# Fitting a minibinder to a helical face of a DUF488 protein

How does a binder hold on to a surface built largely from small side chains? The site on this bacterial DUF488 domain-containing protein is mostly helical and rich in alanine and threonine, with a glutamate, an arginine and a histidine among them. A partner must cover the nonpolar surface while accommodating polar groups that would otherwise face water.

Target sequence: MKPIATIGVYGGTVETFLAALTAAGVGLLLDLRQRRGVRGPEYAWANSARLQHALAATGIEYRHVKGLAPTTELRELQYRADDLAGVGKRSRVTLAGAYAERYTREILDPFDLTTLVQDLPSDRATALFCVERDPQACHRALVAARLHSDHRLPITHLYPD

Starting binder, 93 residues: QKKSFRELFKRMSPEAQKRFFEIMKKIFKGDKILEKFAKFAEGLEGEERTDFLYEIYAGAFILKVIRAHPELPPKERRRAAFAALRFALREAQ

The predicted pose of the binder on its target:
């Protein structure tokens, strides 16, 4: 059994983020972001280089899975939907239906999840990571749902706060 | 309610921050990974250096405390780690 967790950044601190991962027995973090930077000093600890160092200090392996990242076009589609709804990335609670449909068809469906699952550790959890606080605001929830439905992996949603 | 541990650390004097790092160096004496990161930090300056070292040591310390309490539920292990980190920060002041 290869347990899957999800986790985000917003609303958390480096301490609460790392504590959530380690207390849940996470040993591998899969970074699903297209762009691995976060603006501003509040969440700079989640920028790729700093994040990788902090994870290494806690014994958590890091992998960037760019094949599951959204394209620039998809990211812009979601930003336009956010603007129309009067929210930003930090306040979004759900993905636009058009984004979810296109991400599923164009990114998730053709991706070889079977090989990914074969390579996952069975003795520790694997966390699917992007920045949004709510998994439903992020493509990580679509990936988690597919891992659950097609590969029967147990899913736990962690929060960084 | 509570300020973040990073905010507590950043409000400490430079001397107290240095004492915190000395406490962490003693706790993690012989840890080759943390020694490599401490050496890497010598190439960083100012606030970037202290932010990096804080993140490395806070993370390692949290893991150490969580692993010391395998009998506790996850929520209580986190609480123990936070209590221990707060104590270490106050000891440095």
């Amino acid at each position: 059994m290869k347990p899957i967790a999800t986790i985000g950044v917003y609303g958390g601190t480096v301490e609460t983020f790392l504590a959530a991962l380690t207390a849940a027995g996470v040993g591998l973090l899969l970074d699903l972001r297209q762009r691995r930077g976060v603006r501003g000093p509040e969440y700079a600890w989640a920028n790729s280089a700093r994040l990788q160092h902090a994870l290494a200090a806690t014994g958590i392996e890091y992998r960037h899975v760019k094949g599951l990242a959204p394209t620039t076009e998809l990211r812009e589609l979601q930003y336009r939907a956010d603007d129309l709804a009067g929210v930003g990335k930090r306040s979004r609670v759900t993905l636009a239906g058009a984004y979810a449909e296109r991400y599923t068809r164009e990114i998730l469906d053709p991706f070889d999840l079977t090989t990914l699952v074969q390579d996952l550790p069975s003795d520790r959890a694997t966390a699917l990571f992007c920045v949004e606080r709510d998994p439903q605001a992020c493509h990580r929830a679509l990936v988690a749902a597919r891992l659950h439905s097609d590969h029967r992996l147990p899913i736990t949603h962690l929060y960084p706060d | 309610q509570k300020k973040s541990f990073r905010e507590l650390f950043k409000r400490m004097s430079p001397e107290a921050q240095k004492r915190f790092f000395e406490i962490m160096k003693k706790i993690f004496k012989g840890d080759k990974i943390l020694e490599k990161f401490a050496k890497f930090a010598e190439g960083l300056e100012g606030e970037e250096r202290t932010d990096f070292l804080y993140e490395i040591y806070a993370g390692a310390f949290i893991l150490k405390v969580i692993r010391a309490h395998p009998e506790l539920p996850p929520k209580e292990r986190r609480r123990a780690a936070f209590a221990a980190l707060r104590f270490a920060l106050r000891e440095a002041q």

All structures and binding outcomes here come from computational prediction, and none is measured. Each step tries one swap on the template, meaning the best design so far.

## Step 1: Y54H

The binder is altered by Y54H in helix 4, and its predicted grip loosens sharply. Tyr54 both hydrogen-bonds to and lies against target Glu15. Histidine keeps the bond but loses the packing, which suggests that the larger ring's fit matters. Binder Leu34 gains contact with target Ala57, and binder Arg6 is no longer near target Arg50, but these shifts do not compensate. Tyr54 stays.

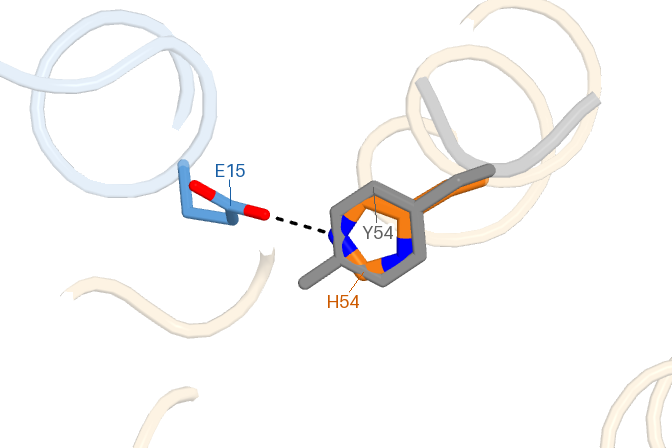
Y54H beside target Glu15, with the old side chain in gray, the new one in orange and the target in blue. The close-ups each come from a single predicted structure, whose polar contacts are dashed; some don't hold up in repeat predictions, and the text doesn't count them.

## Step 2: L85D

Variant L85D behaves as a severely compromised binder in the prediction. Leu85, in helix 5, only grazes target Glu15, and the variant cannot be placed reliably on the target. Aspartate may repel that glutamate or destabilize its own helix. Leu85 is kept.

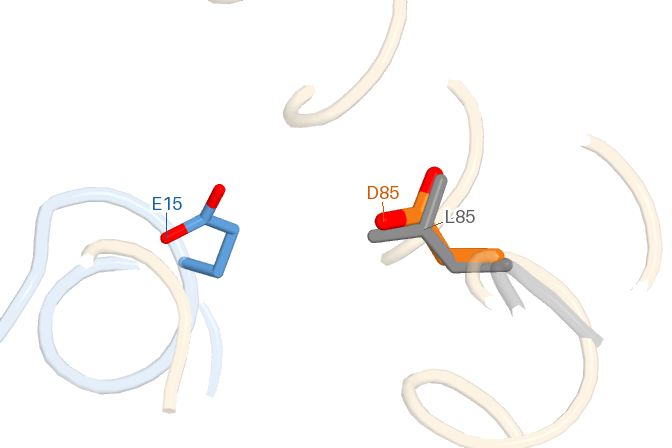
L85D near target Glu15, with the variant overlaid on the template's pose.

## Step 3: F37V

F37V yields a binder expected to grip far less firmly than the template. From helix 3, Phe37 spans target His53, Ala56 and Ala57, whereas valine reaches only His53. Binder Ile66 also loses target Ala19. The cost may reflect how this template adjusts to valine, a β-branched residue poorly suited to helices, more than size alone. The swap is dropped.

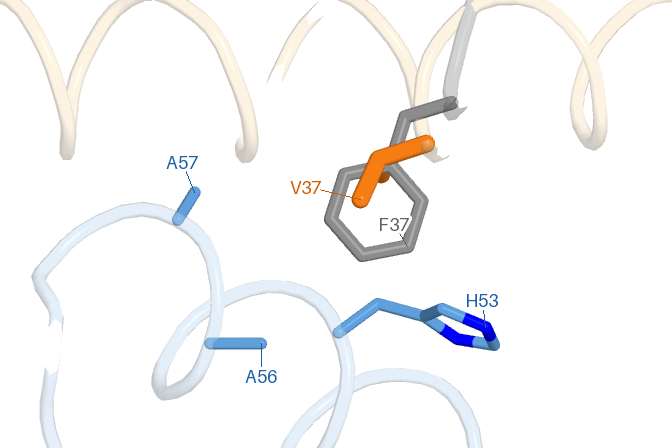
F37V with target His53, Ala56 and Ala57.

## Step 4: E55G

E55G appears to impair predicted binding greatly. Glu55, in helix 4, rests against target Val14 and forms a salt bridge with target Arg50. With glycine, no dependable binding arrangement emerges. Losing the charge pair and making the helix more flexible are both plausible causes. Glu55 remains.

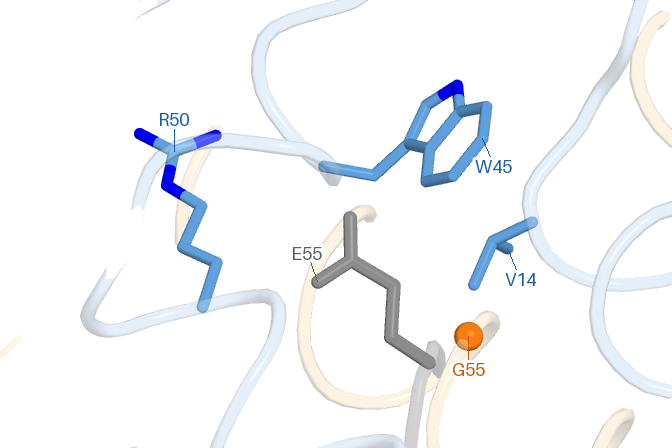
E55G with target Val14, Trp45 and Arg50.

## Step 5: R11E

The binder is altered by R11E in helix 1, and its modelled grip tightens greatly. Neither residue makes a lasting contact with the target, so the contacts do not explain the gain. Reversing a charge might ease repulsion within this lysine- and arginine-rich binder, but that is conjecture. R11E joins the template.

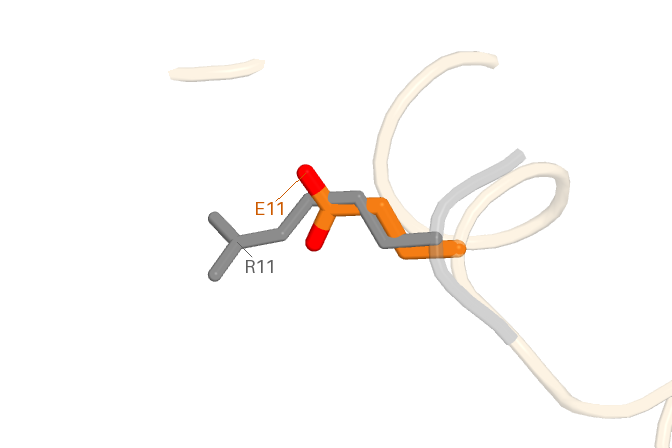
R11E, with no target residue close enough to draw.

## Step 6: R77W

Variant R77W is predicted to be a much poorer binder. Arg77, in helix 5, just brushes target Ala23, and with tryptophan the binder's placement becomes uncertain. A rigid, bulky ring may fit badly where a flexible, charged chain can turn toward water. Arg77 stays.

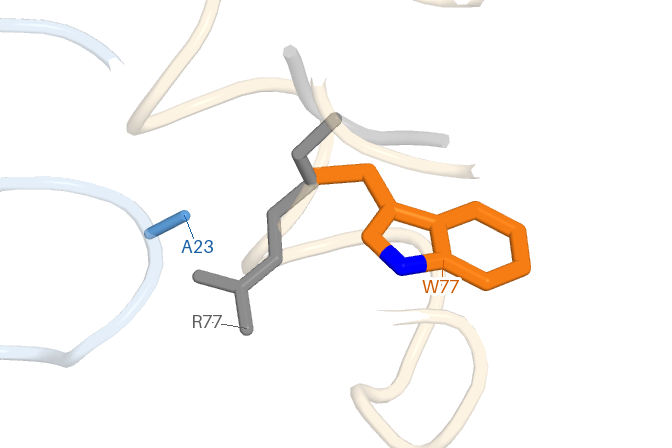
R77W near target Ala23.

## Step 7: L63A

L63A yields a binder computed to grip more firmly than the template. Leu63, in helix 4, lies against target Thr22 and Thr58, while alanine keeps only Thr58. Binder Arg67, one turn along, now meets Thr22 and hydrogen-bonds to the backbone of Thr58. The smaller side chain probably makes room for its neighbor to reach the target. L63A is carried forward with R11E.

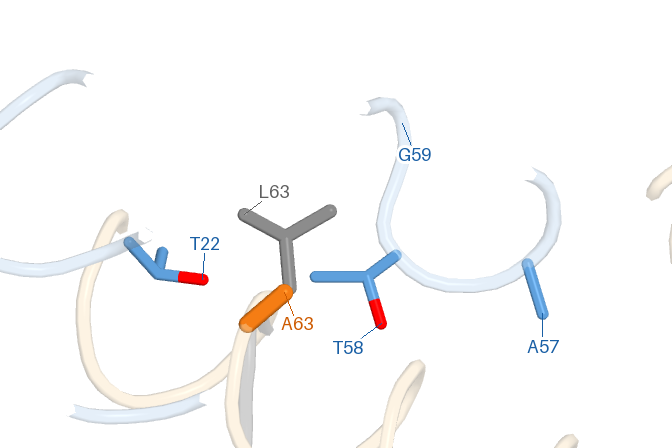
L63A with target Thr22, Ala57, Thr58 and Gly59.

## Step 8: D51E

D51E appears to leave predicted binding unchanged. Asp51, in helix 4, scarcely reaches target Arg50, while the longer glutamate forms a salt bridge with it. The cost of shedding water and ordering a side chain may cancel the attraction. The template keeps Asp51.

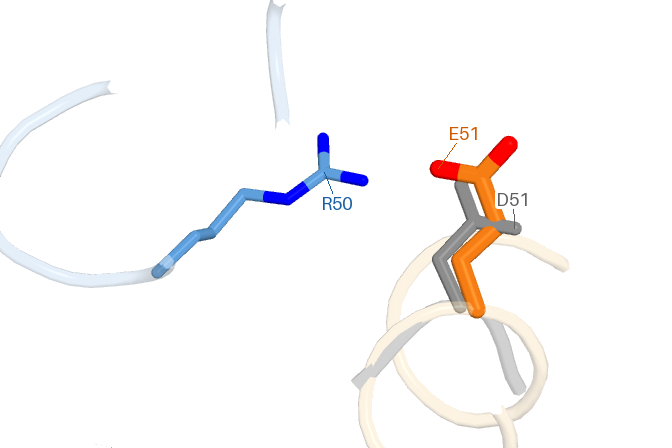
D51E beside target Arg50.

## Step 9: I56V

The binder is altered by I56V in helix 4, and its expected grip stays about as it was. Both side chains sit against target His53 and Ala57, so isoleucine's extra carbon seems dispensable. The swap is not adopted.

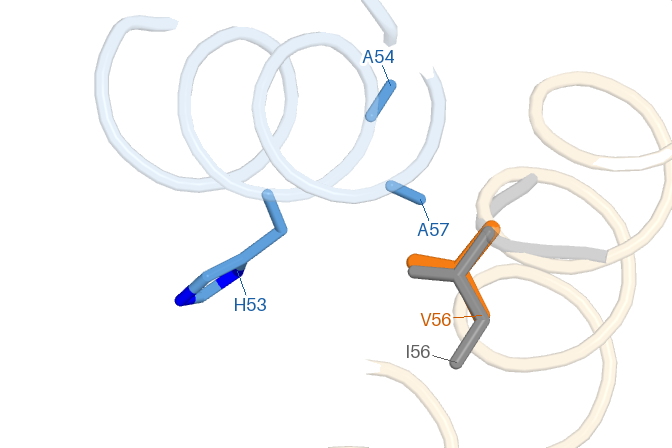
I56V with target His53, Ala54 and Ala57.

## Step 10: D31N

Variant D31N behaves much like the template in the prediction. Neither aspartate nor asparagine at this loop position engages the target consistently, which may be why removing the charge matters little. Asp31 remains.

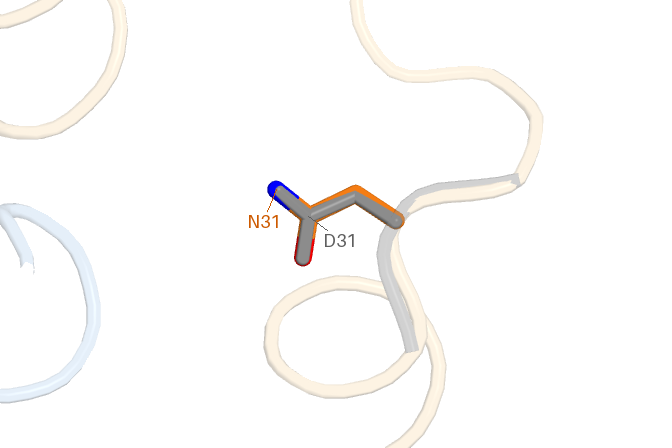
D31N, with no target residue near enough to show.

## Step 11: I56S

I56S yields a binder predicted to grip about as firmly as the template. Serine gives up isoleucine's contact with target His53 and only skims target Ala57, which binder Leu34 also loses. Taken with I56V, this suggests that packing at position 56 contributes little. Ile56 is retained.

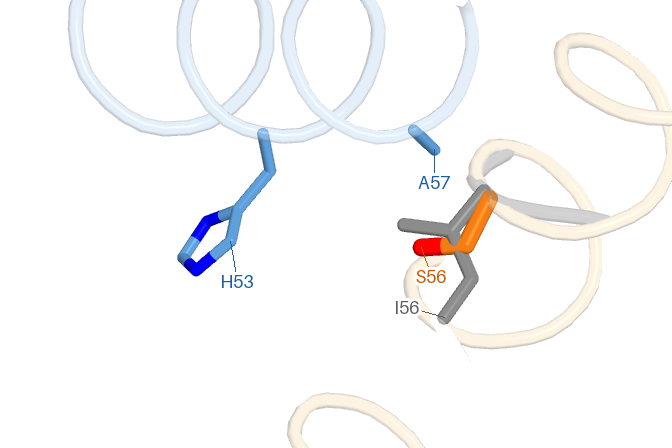
I56S with target His53 and Ala57.

## Step 12: F87K

F87K appears to have no real effect on computed binding. Neither the ring nor the charged chain at this helix 5 position has a steady partner on the target, so the interface presumably feels little difference. Phe87 stays.

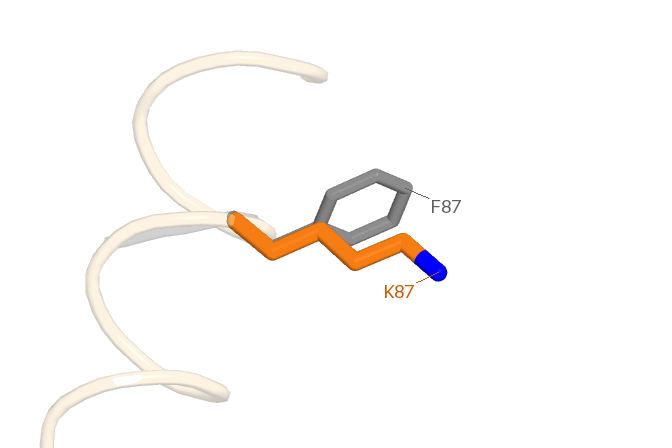
F87K, with no target residue within drawing range.

## Step 13: R78A

The binder is altered by R78A in helix 5, and its modelled grip holds roughly steady. Arg78 lies across target Ala19 and Ala23, while alanine hardly reaches Ala19. Binder Phe82 gains contact with target Glu15, perhaps offsetting the loss. The template is unchanged.

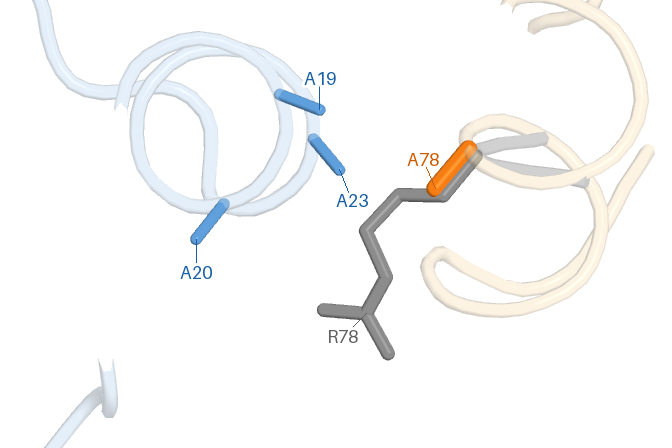
R78A with target Ala19, Ala20 and Ala23.

## Step 14: F40H

Variant F40H is predicted to be about equivalent to the template. Phe40, in helix 3, presses against target His53 in the starting design but only grazes it in this template. Histidine makes no lasting contact, and there is probably little to lose. Phe40 is kept.

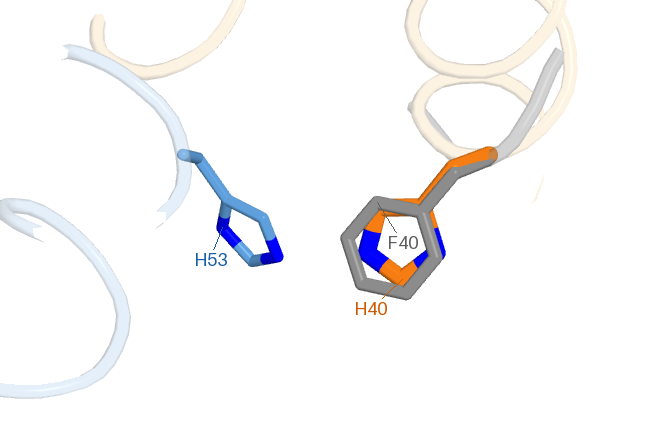
F40H near target His53.

## Step 15: F5Y

F5Y yields a binder expected to hold about as firmly as the template. Either ring in helix 1 rests on target Glu15. The added hydroxyl brings no evident benefit, nor does a new contact between binder Phe82 and that glutamate. Phe5 remains.

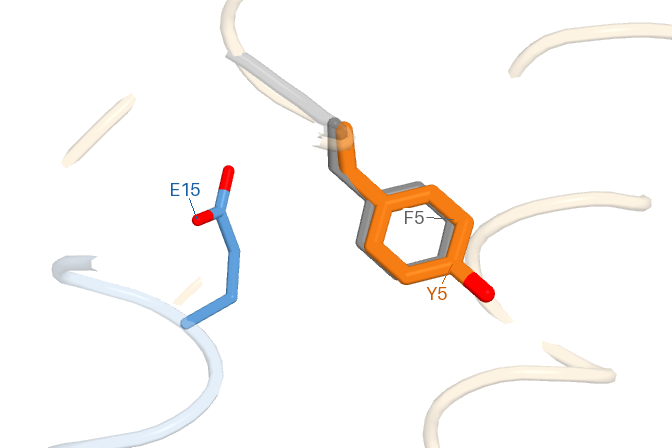
F5Y beside target Glu15.

## Step 16: R6K

R6K appears to make little difference to predicted binding. Both helix 1 residues share a backbone hydrogen bond with target Glu15, and both place a positive charge near target Arg50. The attraction and the likely repulsion are thus preserved. Arg6 stays.

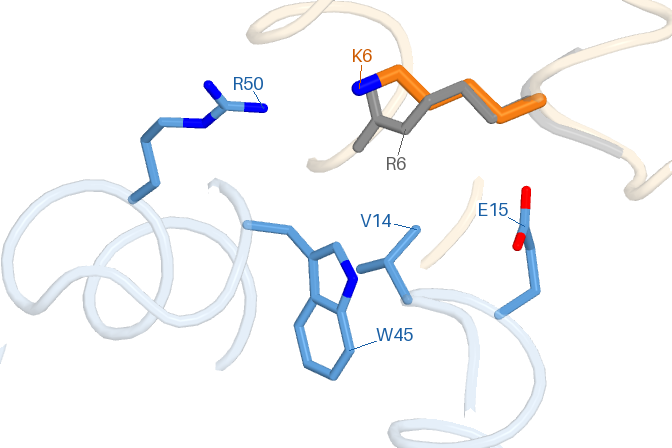
R6K with target Val14, Glu15, Trp45 and Arg50.

## Step 17: F37A

The binder is altered by F37A in helix 3, and its predicted grip is essentially maintained. The ring's contacts with target His53, Ala56 and Ala57 shrink to a faint touch on His53. Meanwhile binder Ile33 meets target Ala56, and binder Phe82 meets target Glu15.

Why is alanine tolerated when valine is so costly? Repacking and alanine's preference for helices may help. However, this template also carries R11E and L63A, so the two swaps are not directly comparable. Phe37 is retained.

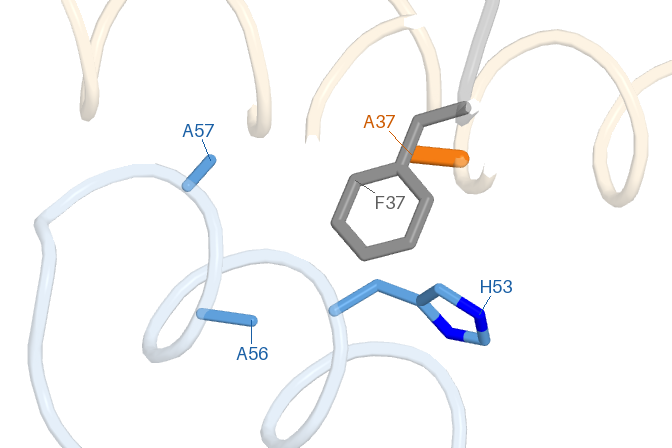
F37A with target His53, Ala56 and Ala57.

## What this target wants

The best design combines R11E and L63A. It is predicted to bind far better than the start, with a confidently modelled interface.

Final sequence: QKKSFRELFKEMSPEAQKRFFEIMKKIFKGDKILEKFAKFAEGLEGEERTDFLYEIYAGAFIAKVIRAHPELPPKERRRAAFAALRFALREAQ

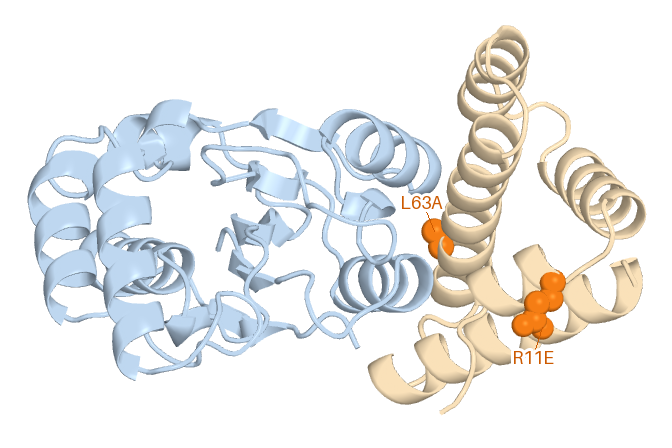
The final complex, with the target in pale blue, the binder in pale orange and the side chains changed by R11E and L63A as orange spheres.

The predictions favor an interface centered on binder helix 4. They prefer tyrosine at 54, which both covers and hydrogen-bonds to target Glu15, and glutamate at 55, paired with target Arg50. At 63 they favor a small side chain, apparently so that binder Arg67 can reach target Thr22 and Thr58. Binder Ile62 and Ile66 supply nonpolar cover around target Ala19, though no swap tests them. Away from the interface, glutamate is strongly preferred to arginine at 11, for reasons the contacts do not reveal.

Packing around target His53 looks more forgiving. The improved template tolerates single swaps to smaller residues at binder positions 37, 40 and 56, and an extra salt bridge from 51 brings no predicted gain. The predictions argue against histidine at 54, glycine at 55, tryptophan at 77, aspartate at 85 and, at least in the starting design, valine at 37.